Side-chain substitutions in an antibody Fv directed at a PadR family regulator

The site on this PadR family transcriptional regulator posed a problem of mixed chemistry. Its helices, strands and loops placed arginines, lysines and acidic residues beside nonpolar side chains, so a binder had to cover hydrophobic surface without burying unpaired charges. All structures and binding effects described here were inferred by computation rather than observed.

The target sequence was: MWERKFFLGFIRIHLLYHADKGEIYGVEMMEELRRHGYAISPGTLYPILHSLERDGYLVSNSKNVHGKVRRYYRITRRGEQILKEARKKIRELIDEVME

The starting Fv, which served as the first baseline, was: VH: EVQLVESGGGLVQPGGSLRLSCAASGFTFEDFAMNWVRQAPGKGLEWVGEIATIFLLGTTHYAESVKGRFTISRDDSKNSLYLQMNSLKTEDTAVYYCARLVASKIEGESDDLNMDPWGQGTTVTVSS VL: DIVMTQTPLSLSVTPGQPASISCKSSQSLLFAEGRTFLNWVLQKPGQSPQRLIYEASKRDSGVPDRFSGSGSGTDFTLKISRVEAEDVGVYYCMQDDPLITFGQGTKLEIK

Predicted complex (target, then binder):
Amino acid sequence: MWERKFFLGFIRIHLLYHADKGEIYGVEMMEELRRHGYAISPGTLYPILHSLERDGYLVSNSKNVHGKVRRYYRITRRGEQILKEARKKIRELIDEVME
Amino acid sequence: EVQLVESGGGLVQPGGSLRLSCAASGFTFEDFAMNWVRQAPGKGLEWVGEIATIFLLGTTHYAESVKGRFTISRDDSKNSLYLQMNSLKTEDTAVYYCARLVASKIEGESDDLNMDPWGQGTTVTVSS
Amino acid sequence: DIVMTQTPLSLSVTPGQPASISCKSSQSLLFAEGRTFLNWVLQKPGQSPQRLIYEASKRDSGVPDRFSGSGSGTDFTLKISRVEAEDVGVYYCMQDDPLITFGQGTKLEIK
């Protein structure tokens, strides 16, 4: 199952990346991941969002959008730090395996 | 039941090295960031460092007092957290706790996932 | 690093009386939309620490309602409305934004 673990790690880093750029919503993130070839279900995505919030990398709140309540996520300062360090590790990996 | 059990403490001379272990059970260890916290005799709690999940590449952060001397690692296949301590100083004398520290509670998740379990600690004494 | 300063460092309280502990941070802990990553932790004698309050004012599961947290920005307070014998221990404030730091601790004793 190492391919699944790699995929789940990619998803987390991708979520943090977009949350660093602005507010994110689950539906939009499923569409974004689909564009990269990942068909992800709500049953997979929302537990990942919850774990990132639990660990303090994201915070969530609700907005009324056209009379519907939608939950959105934003990156925290702790999330920004972890993303920065993750990018550094990704760069190091690329430099070694893609030479 | 969630449990964290530290081991590997002992007496060591200044400049020496020691490796602490923390065995986790009762939860999916690989899904959680993990922390080391220490408490010097008669003193308060001091955060030592953290390690993220493998899904965030196991990135680590350290308190300035230990940076460059201590290394946190994890082995998810063994549900184990480690602290490698090098160049030990007398100021490193403390009880060392491993802890799963969560930033907030998530509605709808079980209490086991929303709690902050701490181990019972292992004692490190750095003395000549 | 954010420095957390607690006052008092020691309290001696008659059972049934209230207690109040102050925690001040060297920088604002206020994050977007009023979220504050400030926790209160109790270490009872001979035991490992356990969380009482998260996000400044929210009680953890199983924590009696006589415990309450308040505050925002740099000034935070933990109150115990009626101290009981089981409340003896050292209370720490702890912040998690972005790296964890603890206050010095406040030792609560029964008079």

Numbering ran sequentially along each chain. Binder residues are marked as heavy-chain or light-chain, and unmarked residues belong to the target. Each round was compared with the baseline, the best design up to that point.

The first round made heavy-chain T59D, replacing a threonine that lay against E85, A86 and K89. In this binder, the substitution was predicted to reduce binding greatly. No reliable pose emerged, possibly because the new carboxylate was repelled by E85.

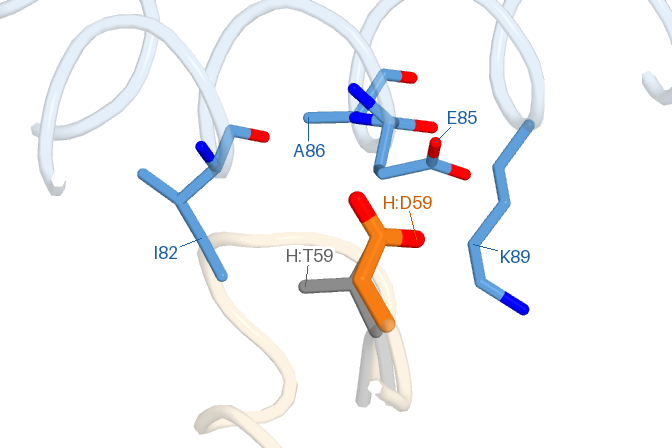
Heavy-chain T59D is overlaid on the baseline pose near E85, A86 and K89, with the old side chain gray, the new one orange and target residues blue. Each close-up shows one of several predicted models, with close polar atoms joined by dashes; only those that persist from model to model count as bonds in the text.

Light-chain L99K replaced a leucine that only grazed Q81. One would have expected the variant to bind about as tightly as the baseline, which was retained. The lysine found no lasting partner and, although contacts shifted elsewhere, the position appeared peripheral.

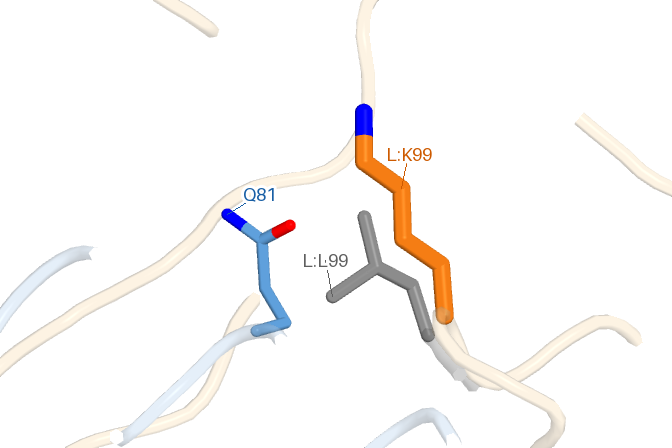
Light-chain L99K is shown beside Q81.

Light-chain R35S removed an arginine that rested on V59 and hydrogen-bonded to the S60 backbone. Introducing it lowered predicted binding. The complex could not be modelled with confidence, but serine was probably too short to reach V59.

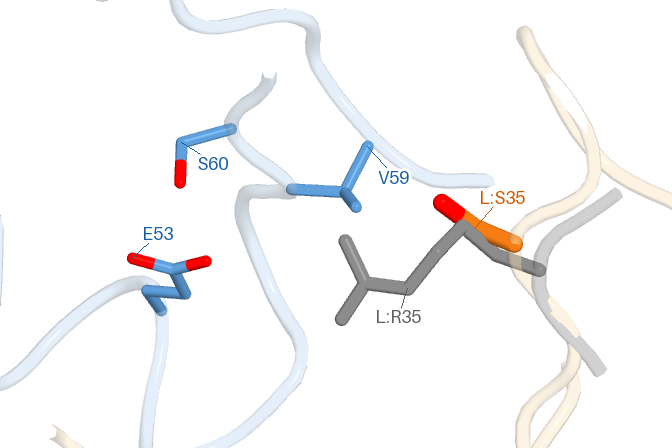
Light-chain R35S is shown with E53, V59 and S60.

The next round paired heavy-chain D31Y with light-chain L29W. The aspartate had formed a backbone hydrogen bond to R54, while the leucine had scarcely met R77. After these substitutions, the Fv was predicted to bind more loosely. Either ring may have been too bulky, but the pose was uncertain and their effects were inseparable.

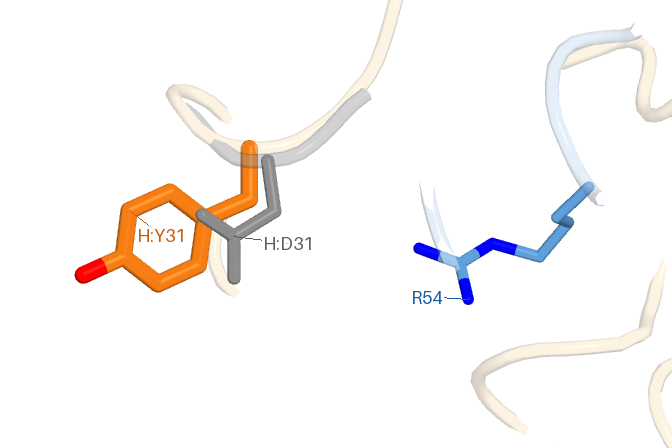
Heavy-chain D31Y is shown beside R54.

Light-chain E33Y and light-chain P98E came together. The original glutamate had hydrogen-bonded to N61 and Y72, and the proline had lain against R77 and Q81. According to the structural model, the pair greatly increased binding, and both entered the baseline. The tyrosine hydrogen-bonded to E23 and spread across V59, S60, N61 and R74, whereas the new glutamate only brushed R77, R78 and Q81. Nearby, light-chain A32 met R74 and light-chain L30 gained a backbone hydrogen bond to R77. An aromatic ring covering the strand surface offered a plausible explanation, although neither substitution was tested alone.

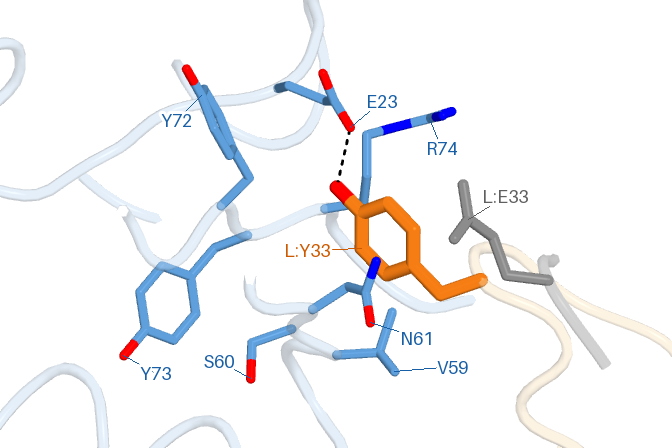
Light-chain E33Y is shown with E23, V59, S60, N61, Y72 and R74.

Light-chain E98D then shortened the glutamate at the edge of R77, R78 and Q81. In this binder, the change sharply reduced computed binding. It yielded no dependable pose, and the glutamate's light contacts did not explain so large an effect.

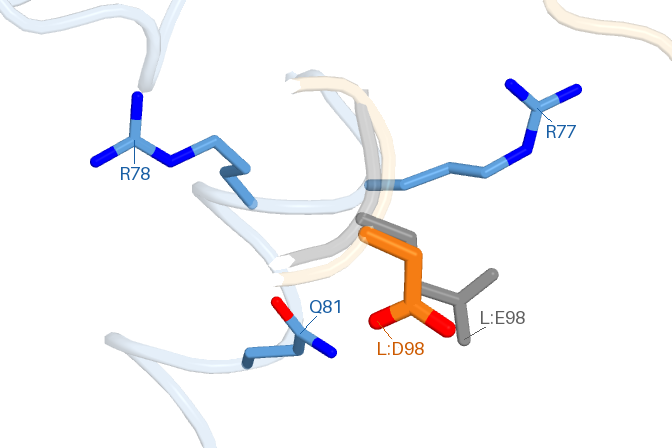
Light-chain E98D is overlaid on the baseline pose near R77, R78 and Q81.

Heavy-chain E50Q was combined with heavy-chain L57V. The glutamate had formed a salt bridge with R78, and the leucine had nestled among I13, A86, K89 and I90. One would have expected this variant to bind far more weakly than the baseline. Its placement was unresolved; loss of the charge pair, poorer filling of the nonpolar patch, or both could have been responsible.

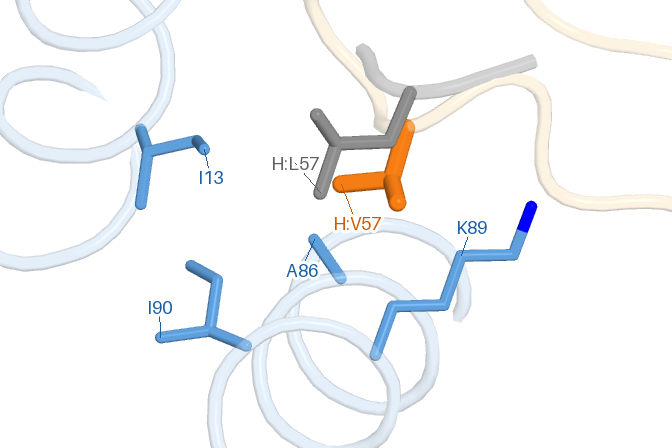
Heavy-chain L57V is overlaid on the baseline pose among I13, A86, K89 and I90.

Light-chain F31K and light-chain Y33E exchanged two rings for charges. The phenylalanine had covered V59, I75, T76 and R77, and the tyrosine the adjoining surface around N61 and R74. Introducing both lowered predicted binding severely. No credible pose remained, perhaps because flexible, charged side chains covered the area around V59 poorly.

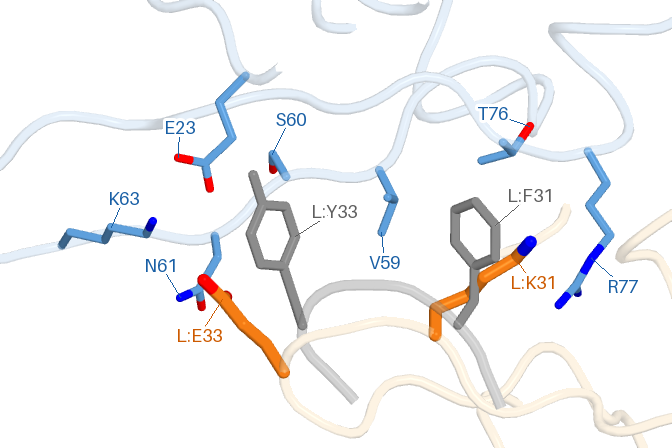
Light-chain F31K and Y33E are overlaid on the baseline pose near E23, V59, N61, T76 and R77.

Heavy-chain S104W altered a serine whose backbone hydrogen-bonded to that of R54. After this substitution, the Fv was expected to bind much more loosely. The model settled on no clear arrangement, and the rigid indole may not have fitted where the two backbones met.

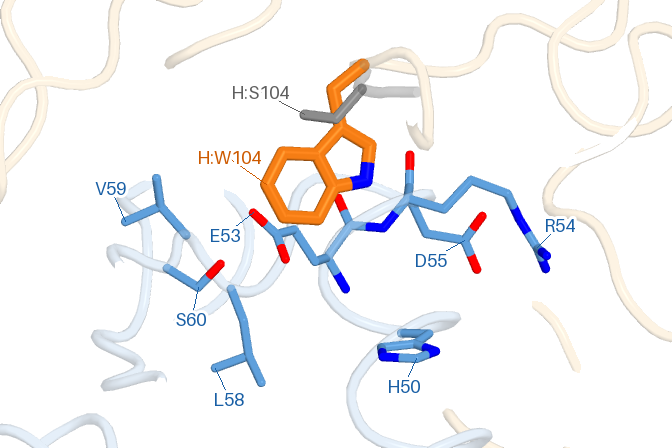
Heavy-chain S104W is overlaid on the baseline pose near H50, E53, R54 and D55.

Light-chain R35K replaced the arginine that now formed a salt bridge with E53 besides contacting V59 and S60. According to the structural model, binding was essentially unaffected, and the arginine stayed. Lysine kept only the V59 contact. Set beside the serine result, this suggested that a long, basic side chain sufficed.

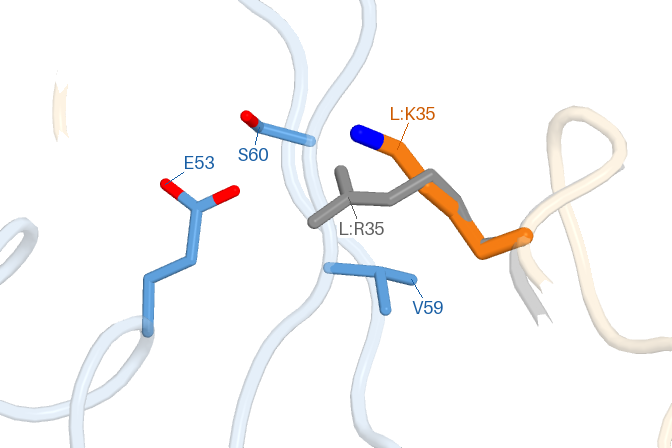
Light-chain R35K is shown with E53, V59 and S60.

Heavy-chain S104R and light-chain E98K changed the serine paired with R54 and the glutamate bordering R77, R78 and Q81. In this binder, they did not appreciably alter predicted binding, and neither was kept. Arginine preserved the backbone bond, perhaps bending aside as tryptophan could not, while lysine just reached Q81. Negative charge thus seemed dispensable at light-chain position 98, at least in this pairing.

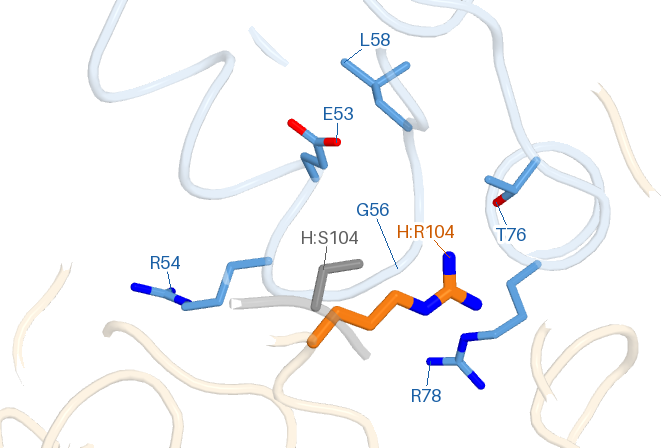
Heavy-chain S104R is shown with E53, R54, G56, T76 and R78.

Heavy-chain D31N neutralized the aspartate that made a backbone hydrogen bond to R54. One would have expected the variant to bind about as tightly as the baseline, which remained in place. Asparagine lost that bond and only skimmed D55, implying that neither the bond nor the charge was essential.

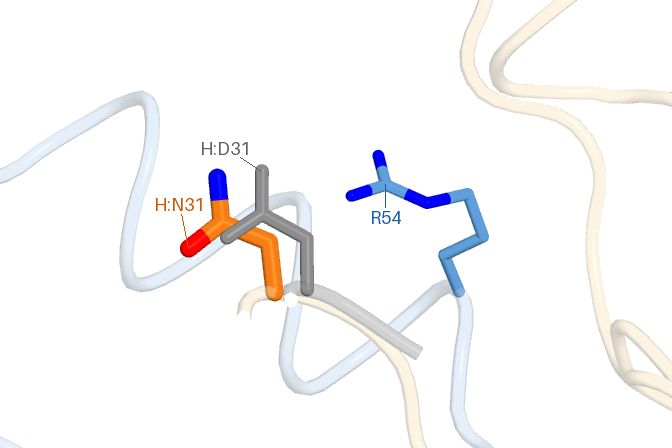
Heavy-chain D31N is shown beside R54.

Heavy-chain I106T replaced an isoleucine lying across H50, E53 and R54. Introducing it raised predicted binding, and it was carried forward. Threonine touched only H50, but heavy-chain S104 gained a hydrogen bond to the E53 backbone and heavy-chain T59 met A86, while light-chain L30 lost its bond to R77. A smaller, polar residue may have let the loop settle better against this polar stretch of helix.

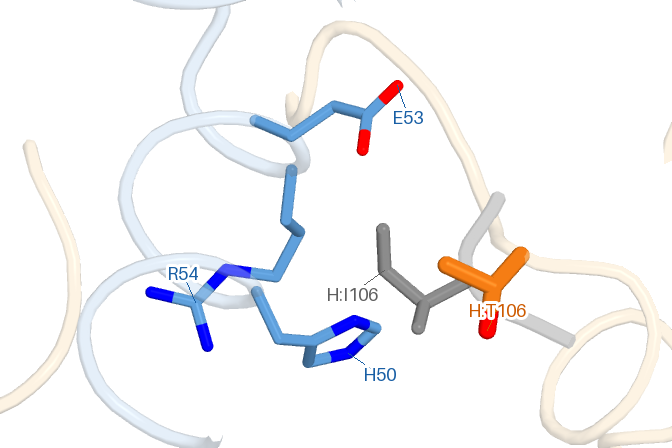
Heavy-chain I106T is shown with H50, E53 and R54.

Heavy-chain A33P changed an alanine in marginal contact with Y57. After this substitution, the Fv was predicted to bind more tightly, and the proline joined the baseline. Its ring rested on D55 and may also have stiffened the loop in a suitable conformation.

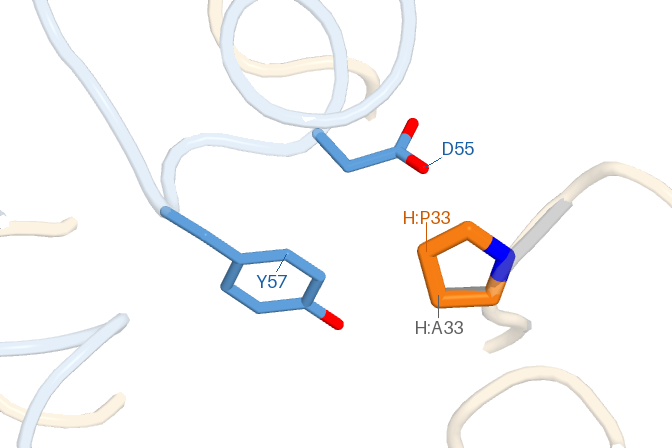
Heavy-chain A33P is shown with D55 and Y57.

Heavy-chain A103Q enlarged another residue whose backbone paired with that of R54. According to the structural model, it decreased binding. Glutamine kept the bond and reached G56; meanwhile light-chain F37 lost contact with T76 and light-chain F31 gained contact with R77. The added bulk may have disturbed the neighbouring light-chain packing.

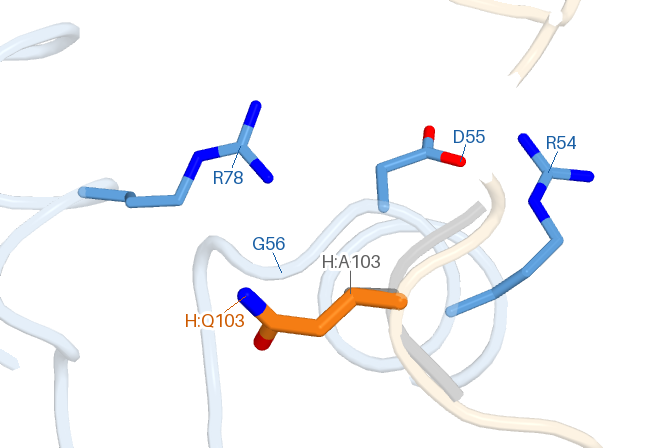
Heavy-chain A103Q is shown with R54, D55, G56 and R78.

Light-chain F31I and light-chain Y33N replaced the phenylalanine on V59, I75 and T76 and the tyrosine contacting E23, V59, S60, N61 and R74. In this binder, the pair greatly reduced modelled binding. Isoleucine retained only V59, asparagine only V59 and N61, and heavy-chain S104 lost its bond to E53. The smaller side chains apparently covered too little surface.

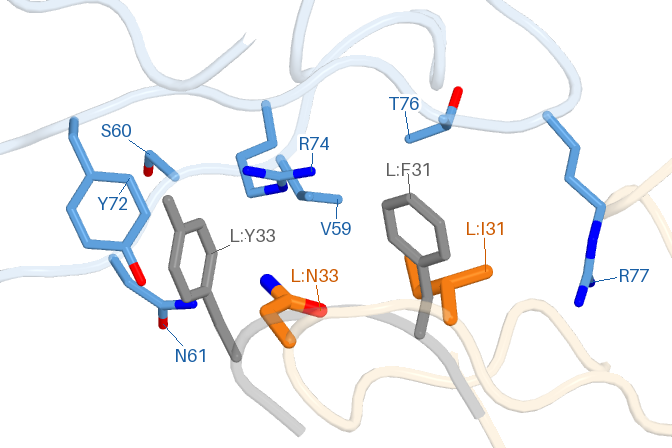
Light-chain F31I and Y33N are shown with V59, S60, N61, R74 and T76.

Heavy-chain F55L accompanied light-chain F31K. The heavy-chain ring had lain along K5, L8, G9 and R12, and the light-chain ring on V59, I75 and T76. One would have expected much weaker binding than with the baseline. No trustworthy pose was obtained, and lost aromatic packing at either site could have accounted for the result.

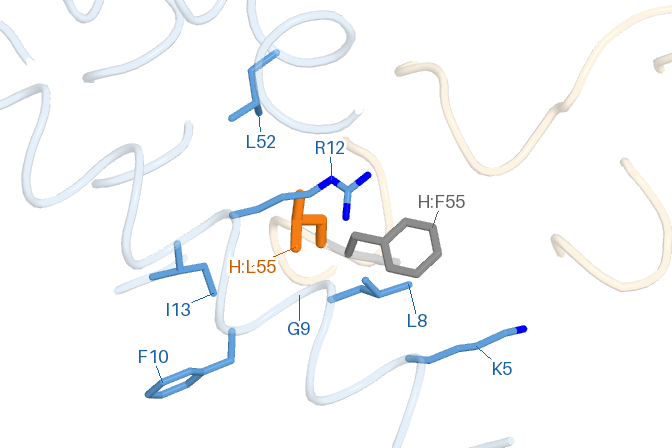
Heavy-chain F55L is overlaid on the baseline pose near K5, L8, G9 and R12.

Heavy-chain S104P was paired with light-chain Y33W. The serine had bonded to the backbones of E53 and R54, and the tyrosine to E23 while covering the strands. Introducing the pair lowered predicted binding steeply. Proline held no stable contact, tryptophan kept the strand packing without the E23 bond, and heavy-chain L56 lost R12. Missing hydrogen bonds were a likely cause, since proline lacks both an amide hydrogen and a hydroxyl, but neither substitution was isolated.

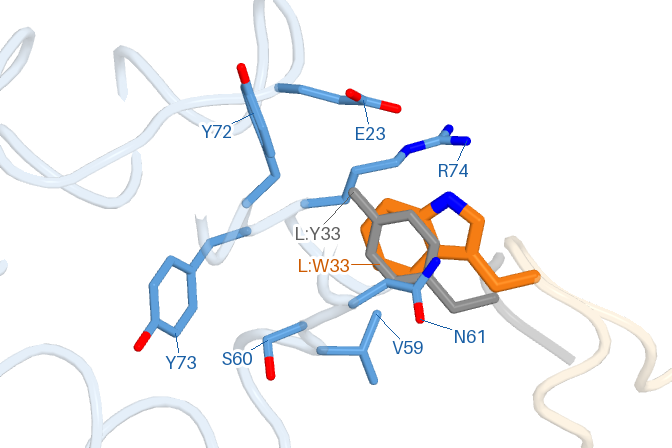
Light-chain Y33W is shown with E23, V59, S60, N61 and R74.

The best design carried heavy-chain A33P and I106T together with light-chain E33Y and P98E. Its interface was modelled with confidence, and it was predicted to bind far better than the starting Fv.

Its sequence was: VH: EVQLVESGGGLVQPGGSLRLSCAASGFTFEDFPMNWVRQAPGKGLEWVGEIATIFLLGTTHYAESVKGRFTISRDDSKNSLYLQMNSLKTEDTAVYYCARLVASKTEGESDDLNMDPWGQGTTVTVSS VL: DIVMTQTPLSLSVTPGQPASISCKSSQSLLFAYGRTFLNWVLQKPGQSPQRLIYEASKRDSGVPDRFSGSGSGTDFTLKISRVEAEDVGVYYCMQDDELITFGQGTKLEIK

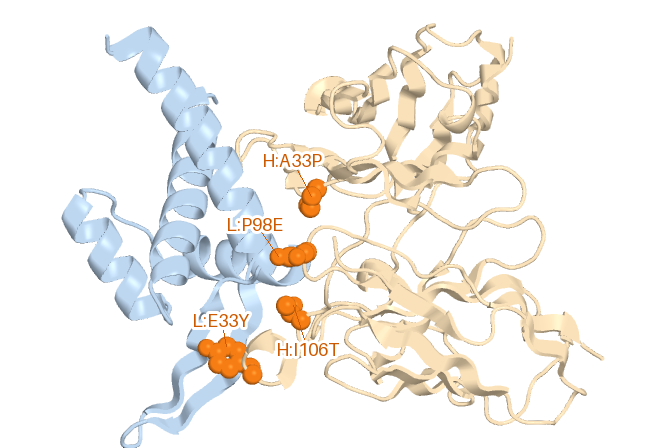
The final complex is shown with the target pale blue, the binder pale orange and the side chains that differ from the start as orange spheres.

Taken together, the predictions favored aromatic cover around V59, supplied by light-chain F31 and Y33, with the tyrosine bonded to E23 and a long basic residue at light-chain position 35. Along the helix bearing R54, they favored backbone hydrogen bonds from heavy-chain A103 and S104, flanked by compact heavy-chain P33 and T106. The best model also retained heavy-chain E50 against R78, heavy-chain F55 over L8 and G9, and heavy-chain L57 near I13 and I90, although these residues, like the light-chain rings, were changed only in pairs.

The predictions disfavored aspartate at heavy-chain position 59 or light-chain position 98, serine at light-chain position 35, glutamine at heavy-chain position 103 and tryptophan at heavy-chain position 104, as well as trading both light-chain rings for smaller or charged residues. Adding positive charge at the rim brought no predicted gain.